The target is a Myb/SANT-like DNA-binding domain-containing protein from Phytophthora fragariae, possibly just one domain of it.

Target sequence: MDQVMVHDLMSLHYEAHAARFSKAKNNAALKEAWLLLSTELSTNQGMSISSEQCKNKLKWLKRKWAEYNADIRATGGG

Starting nanobody, numbered sequentially like the target: QVQLVETGGGSVQAGDSLTLSCAASERISSFDILGWYRQVPGKEREPVAALLTALGLTNYADSVEGRFTISRDNAKNTMYLRMSSLKPEDTAVYYCAAGQQDLSGETYAYWGQGTQVTVSS

Folding the sequences together gives this model.
Amino acid sequence: MDQVMVHDLMSLHYEAHAARFSKAKNNAALKEAWLLLSTELSTNQGMSISSEQCKNKLKWLKRKWAEYNADIRATGGG
Amino acid sequence: QVQLVETGGGSVQAGDSLTLSCAASERISSFDILGWYRQVPGKEREPVAALLTALGLTNYADSVEGRFTISRDNAKNTMYLRMSSLKPEDTAVYYCAAGQQDLSGETYAYWGQGTQVTVSS
Repeated sequence: MDQVMVHDLMSLHYEAHAARFSKAKNNAALKEAWLLLSTELSTNQGMSISSEQCKNKLKWLKRKWAEYNADIRATGGG
Repeated sequence: QVQLVETGGGSVQAGDSLTLSCAASERISSFDILGWYRQVPGKEREPVAALLTALGLTNYADSVEGRFTISRDNAKNTMYLRMSSLKPEDTAVYYCAAGQQDLSGETYAYWGQGTQVTVSS
């Protein structure tokens, strides 16, 4: 997934579809939100990108970002 | 296959500035995250700074925020760590890192060899 595609994924999740994700109250609603996002991303990019690929990519990015945002004060204060 | 090579380390005095460079053997624009870590002997490697390539967002450890700046030059396939107002506690081996996840979900992490920064009071 190149930078243009990742930028679009994040823009869709945090901007265009933000309300849909914030209003999702159960797993079924959340699954539908990812399907709608992946459909739009696939259209924008001209290739098939599954909802699982979108979800896994964003989850991985969030986890990696948190490594650099981790509070290291608990290990010795720095 | 991806190789990262740090340069620019050295010995300086407290209050000085120093810029580290990390040259990549492939396009740095193809990675999801670029970053710097540091390690003091006998301690675990700790994160210092990160750059999210798709959005250009940066993040820093609390201990270096306001003093350190991560940046990149895509044309030169190089990332940088500009360190200012250096303190003796910044003394460490500094490592650059790059990471990505492909469409199959497979993740990759690459590390430089490390460069020593020593800050004397």

All structures and effects on binding here are computed predictions, and none has been measured.

What does A54F+N59W, in the nanobody's CDR2, do to the starting template?

Result: The mutant is predicted to be severely damaging, and no reliable complex emerges. In the template, A54 rests against target V6 and H7, while N59 touches target W65 and hydrogen-bonds to N69. Large aromatic rings may crowd either site, but the two effects cannot be separated.

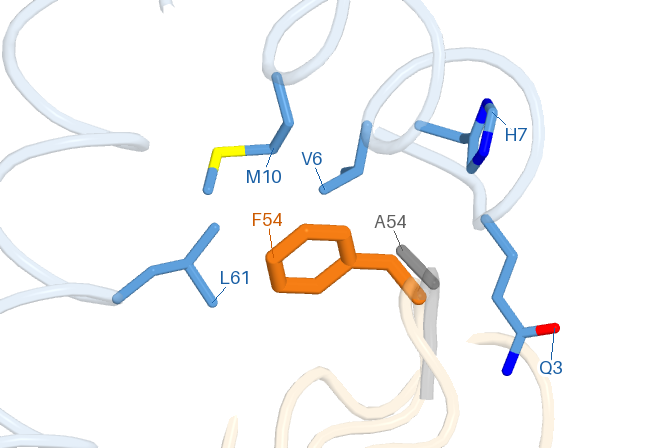
A54F beside target Q3, V6, H7 and M10, with the old side chain in gray, the new one in orange and target residues in blue. Each close-up shows one of several predicted models, with close polar atoms joined by dashes; the description keeps to bonds found in a majority of the models.

How does D32Y+T107S, spanning CDR1 and CDR3, compare?

Result: Predicted affinity is much lower, with no dependable binding geometry. Binder D32 normally forms a salt bridge with target K57 and contacts W60 and L61, and T107 also leans on target W60. Tyrosine removes the negative charge and serine drops a methyl group, so either could contribute.

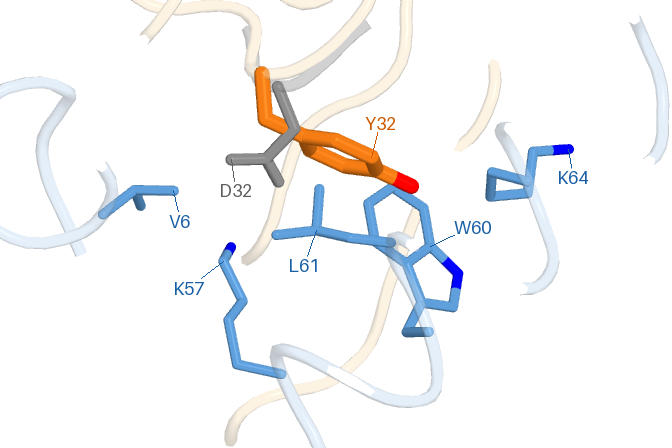
D32Y laid onto the template's pose, near target K57, W60 and L61.

What if all three loops change, in S29A+T53P+Q101L?

Result: This is predicted to be very harmful, and the nanobody's placement becomes uncertain. The template's S29 and T53 hydrogen-bond to target Q3, and Q101 to target K57. Only the T53 bond uses a side chain, which proline cannot mimic. The other two use backbone atoms and could in principle survive.

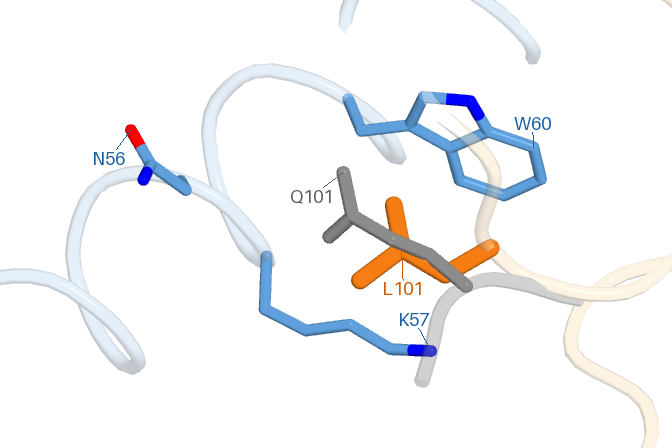
Q101L with target N56, K57 and W60.

Do three aromatic substitutions, D32Y+L51Y+N59F, suit this surface?

Result: The mutant is far inferior by the computed score and has no convincing pose. Binder L51 only grazes target W65, whereas D32 and N59 make polar links to target K57 and N69. Removing both links may matter more than the change at 51.

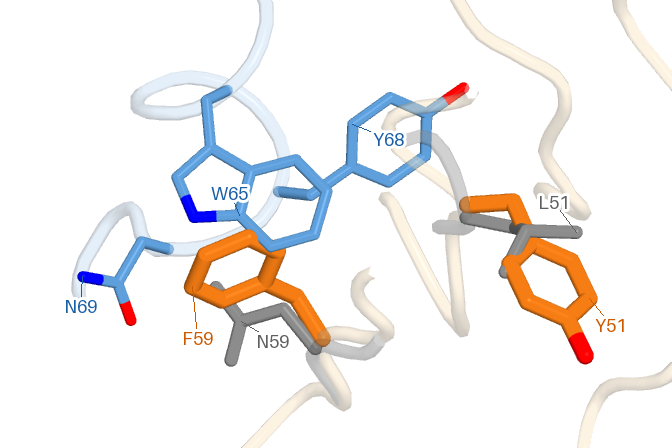
N59F and L51Y laid onto the template's pose, near target W65, Y68 and N69.

What happens with T53P+L57I+T107P?

Result: Predicted affinity is lower. Binder P53 still touches target Q3 but loses the hydrogen bond, while I57 and P107 stay against target W65 and W60. New contacts appear elsewhere, including a backbone bond from binder I28 to Q3. They apparently fail to offset the losses, which extend to packing with target M1, H7 and M10.

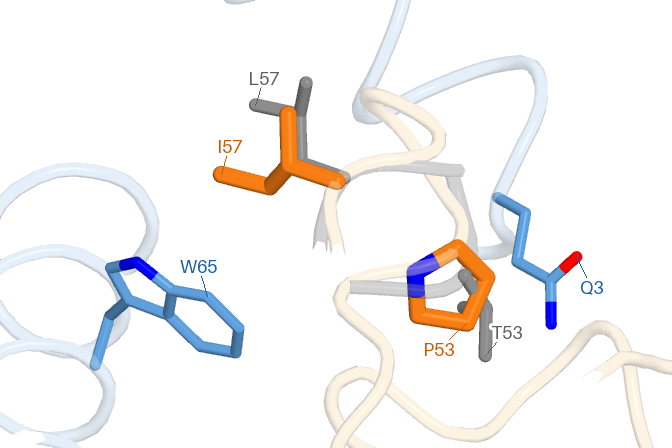
L57I and T53P with target W65 and Q3.

What does D32N do on its own?

Result: It is predicted to be highly damaging, leaving no trustworthy complex. Asparagine is nearly the same size and shape as aspartate but carries no charge. This lone substitution therefore suggests that the salt bridge to target K57 anchors the nanobody.

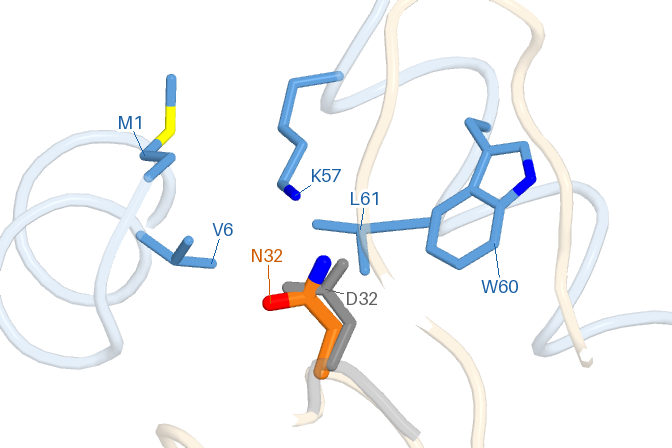
D32N laid onto the template's pose, near target K57, W60 and L61.

How does the CDR2 substitution L55I fare?

Result: L55I is predicted to be advantageous and joins the template. Leucine touched target H7 and M10, and isoleucine touches only M10. Branching closer to the backbone may suit the loop better, but the contacts alone do not explain the gain.

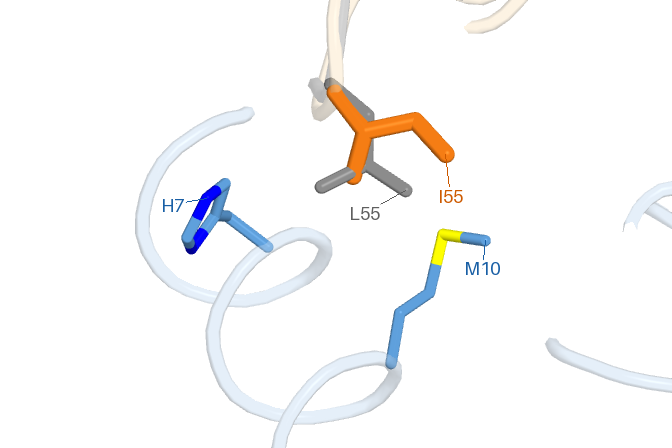
L55I with target H7 and M10.

What follows from adding D32N+L51R+N59F?

Result: Predicted affinity is far lower, and the model cannot settle on a complex. D32N was enough to do this earlier, so little can be learned about arginine at 51, near target W65. The same goes for replacing N59, which in this template touches target W65 and A70 and hydrogen-bonds to the Y68 backbone.

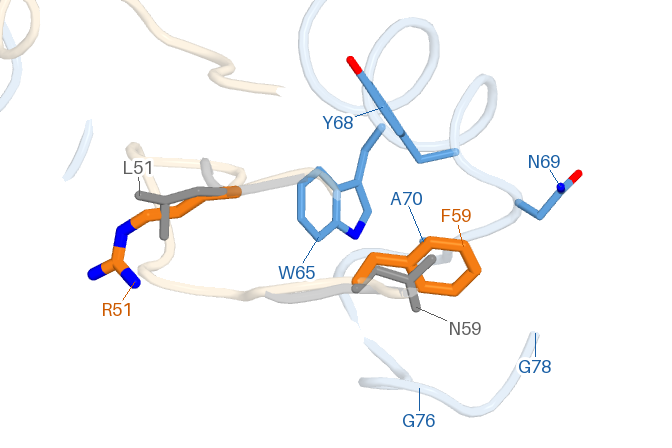
N59F and L51R laid onto the template's pose, near target W65, Y68, N69 and A70.

What about A50V+L103A+T107N?

Result: The combination is predicted to be very harmful, with no reliable pose. Binder A50 sits against target W65 and Y68, L103 against target M1 with a backbone bond to Q53, and T107 against target W60. Shrinking L103 and making position 107 more polar could weaken the grip of CDR3, though valine's share is unknown.

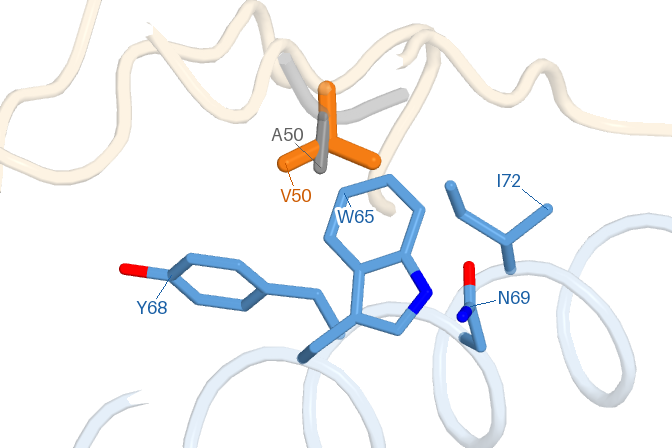
A50V among target W65, Y68, N69 and I72.

Where does L52M+L57T+T107V stand against the template?

Result: It is inferior by the computed score. Binder M52 keeps target M10 and W65, T57 keeps W65, and V107 keeps W60. However, positions 52 and 57 both lose target I72, and the unchanged binder T53 lets go of target Q3. A looser CDR2 is a plausible cause.

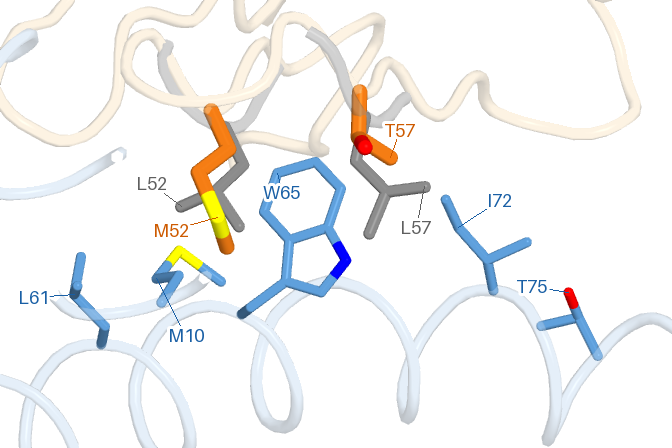
L52M and L57T near target M10, W65 and I72.

What is the effect of T53S+G99D?

Result: Predicted affinity is higher, and both substitutions enter the template. Binder G99 hardly reached target W60. D99 lies against target W60, K64 and Y68, forming a salt bridge with K64 and a hydrogen bond with Y68. S53 largely releases target Q3, while binder S29 engages it more closely. The new charge pair is the likeliest source of the gain, although neither substitution is tested alone.

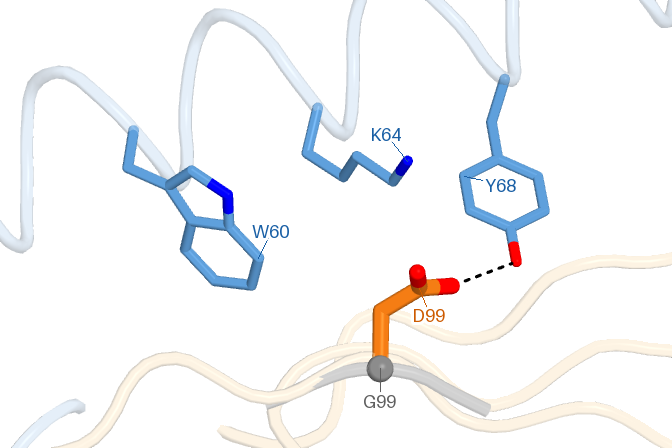
G99D with target W60, K64 and Y68.

Does the neighboring substitution Q100K make a difference?

Result: It is predicted to be tolerated, with essentially no change, so the template stays. Glutamine and lysine both merely brush target W60, which suggests that this position lies outside the working interface.

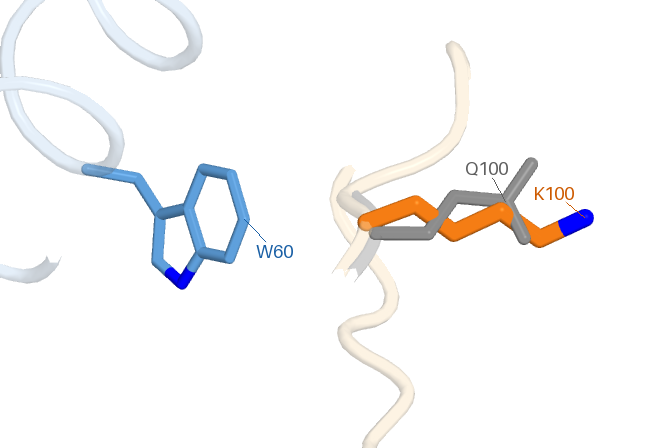
Q100K beside target W60.

How does D32E+A54V+N59A turn out?

Result: This mutant is predicted to be strongly damaging. Binder E32 retains the salt bridge to target K57, and V54 adds target Q3 to its contacts with V6 and H7. A59 keeps target W65 but loses I72 and the hydrogen bond to N69, and binder S29 loses its backbone bond to Q3. The missing bonds may explain the decline, but preserving the charge at 32 is evidently not enough.

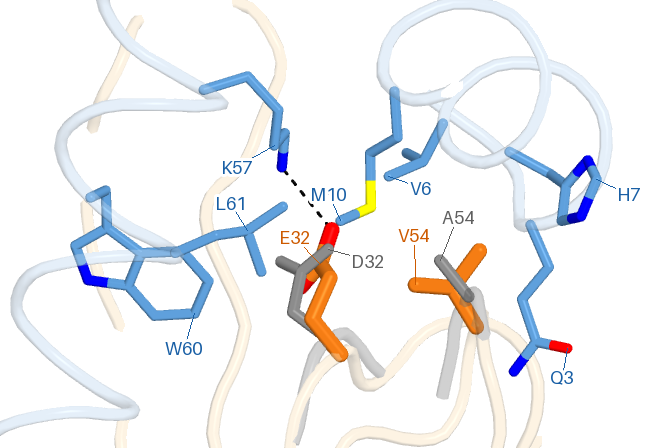
D32E and A54V near target Q3, V6, H7, K57, W60 and L61.

What comes of A50I+Q100K+E106G?

Result: The set is predicted to be helpful, and all three carry forward. Binder A50 touched target W65 and Y68, and I50 also reaches N69 and I72, plausibly filling spare room along that helix. Binder S53 gains a backbone bond to target Q3, though a few contacts elsewhere disappear. K100 still only skims target W60 and was neutral alone. Position 106 has no lasting contact before or after, but an indirect effect of glycine remains possible.

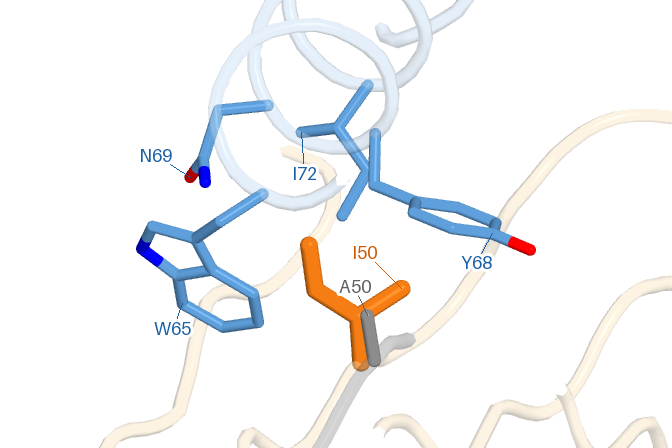
A50I among target W65, Y68, N69 and I72.

How does the template respond to I33L+A54T+L103Y?

Result: Its predicted affinity is much lower. Binder L33 adds target W60 to the K64, W65 and Y68 that isoleucine touched. T54 trades target H7 for Q3, and Y103 trades target M1 for M47 and Q53 while keeping its backbone bond. Binder D99 also loses its packing against target Y68. The new contacts may fit less well than the old, but no single cause stands out.

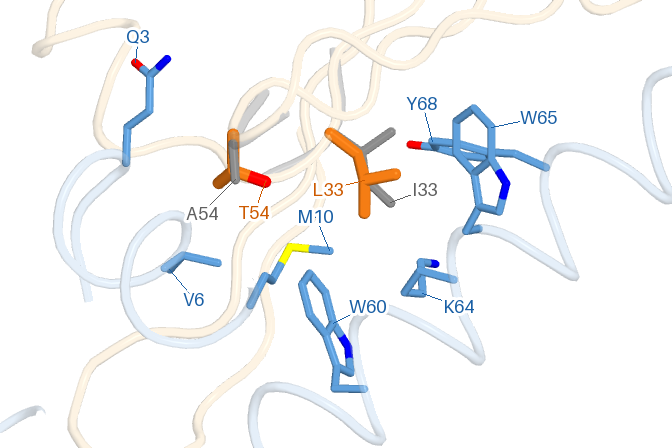
I33L and A54T near target Q3, V6, W60, K64, W65 and Y68.

What does I33Q+Q101Y do?

Result: The pair is far inferior by the computed score. Binder Q33 keeps only target K64, giving up W65 and Y68, and both I50 and D99 lose some packing. Y101 preserves the backbone bond to target K57 and the W60 contact, and adds packing with N56 and K57. A polar amide among the target's aromatic rings is the more likely liability, though it is not tested separately.

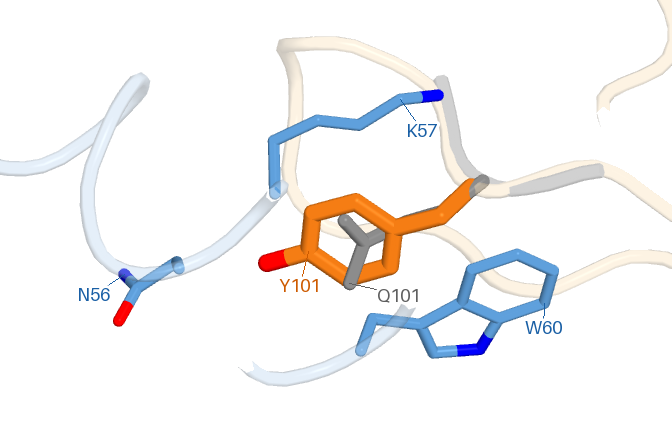
Q101Y with target N56, K57 and W60.

The best design overall carries A50I+T53S+L55I+G99D+Q100K+E106G. Its predicted affinity is far higher than that of the starting nanobody, and its interface is modelled with confidence.

Final sequence: QVQLVETGGGSVQAGDSLTLSCAASERISSFDILGWYRQVPGKEREPVAILLSAIGLTNYADSVEGRFTISRDNAKNTMYLRMSSLKPEDTAVYYCAADKQDLSGGTYAYWGQGTQVTVSS

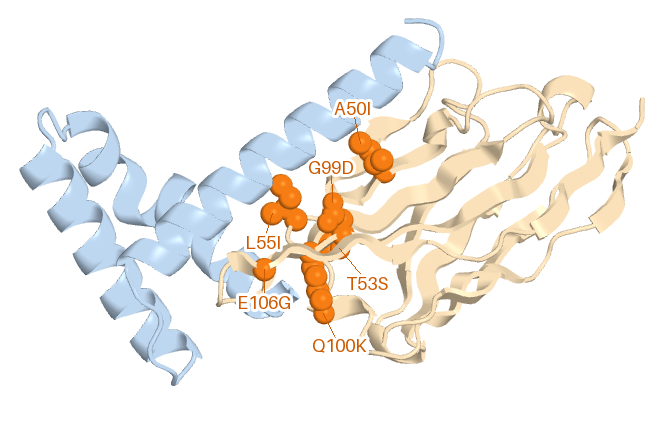
The final complex, with the target in pale blue, the binder in pale orange and the side chains that differ from the start as orange spheres.

Against this target, the predictions favor two acidic anchors with hydrophobic packing around them. Binder D32 pairs with target K57 and has the clearest support, while binder D99 pairs with target K64 and hydrogen-bonds to Y68. The target's L61, W65, Y68 and I72 suit aliphatic partners, supplied by binder I33, I50, L52 and L57, and target M10 is favorably met by binder I55.

At the edges, the predictions favor a small A54 against target V6 and H7, an N59 that hydrogen-bonds to target N69, and L103 against target M1. Binder Q101 and T107 flank target W60, and backbone bonds to target Q3, Q53 and K57 complete the interface. Position 100 accepts glutamine or lysine.

Above all, the predictions argue against removing the charge at binder position 32. Enlarging A54, replacing I33, N59 or L103, and putting proline at 53 also look unfavorable, although these changes appear only in combinations.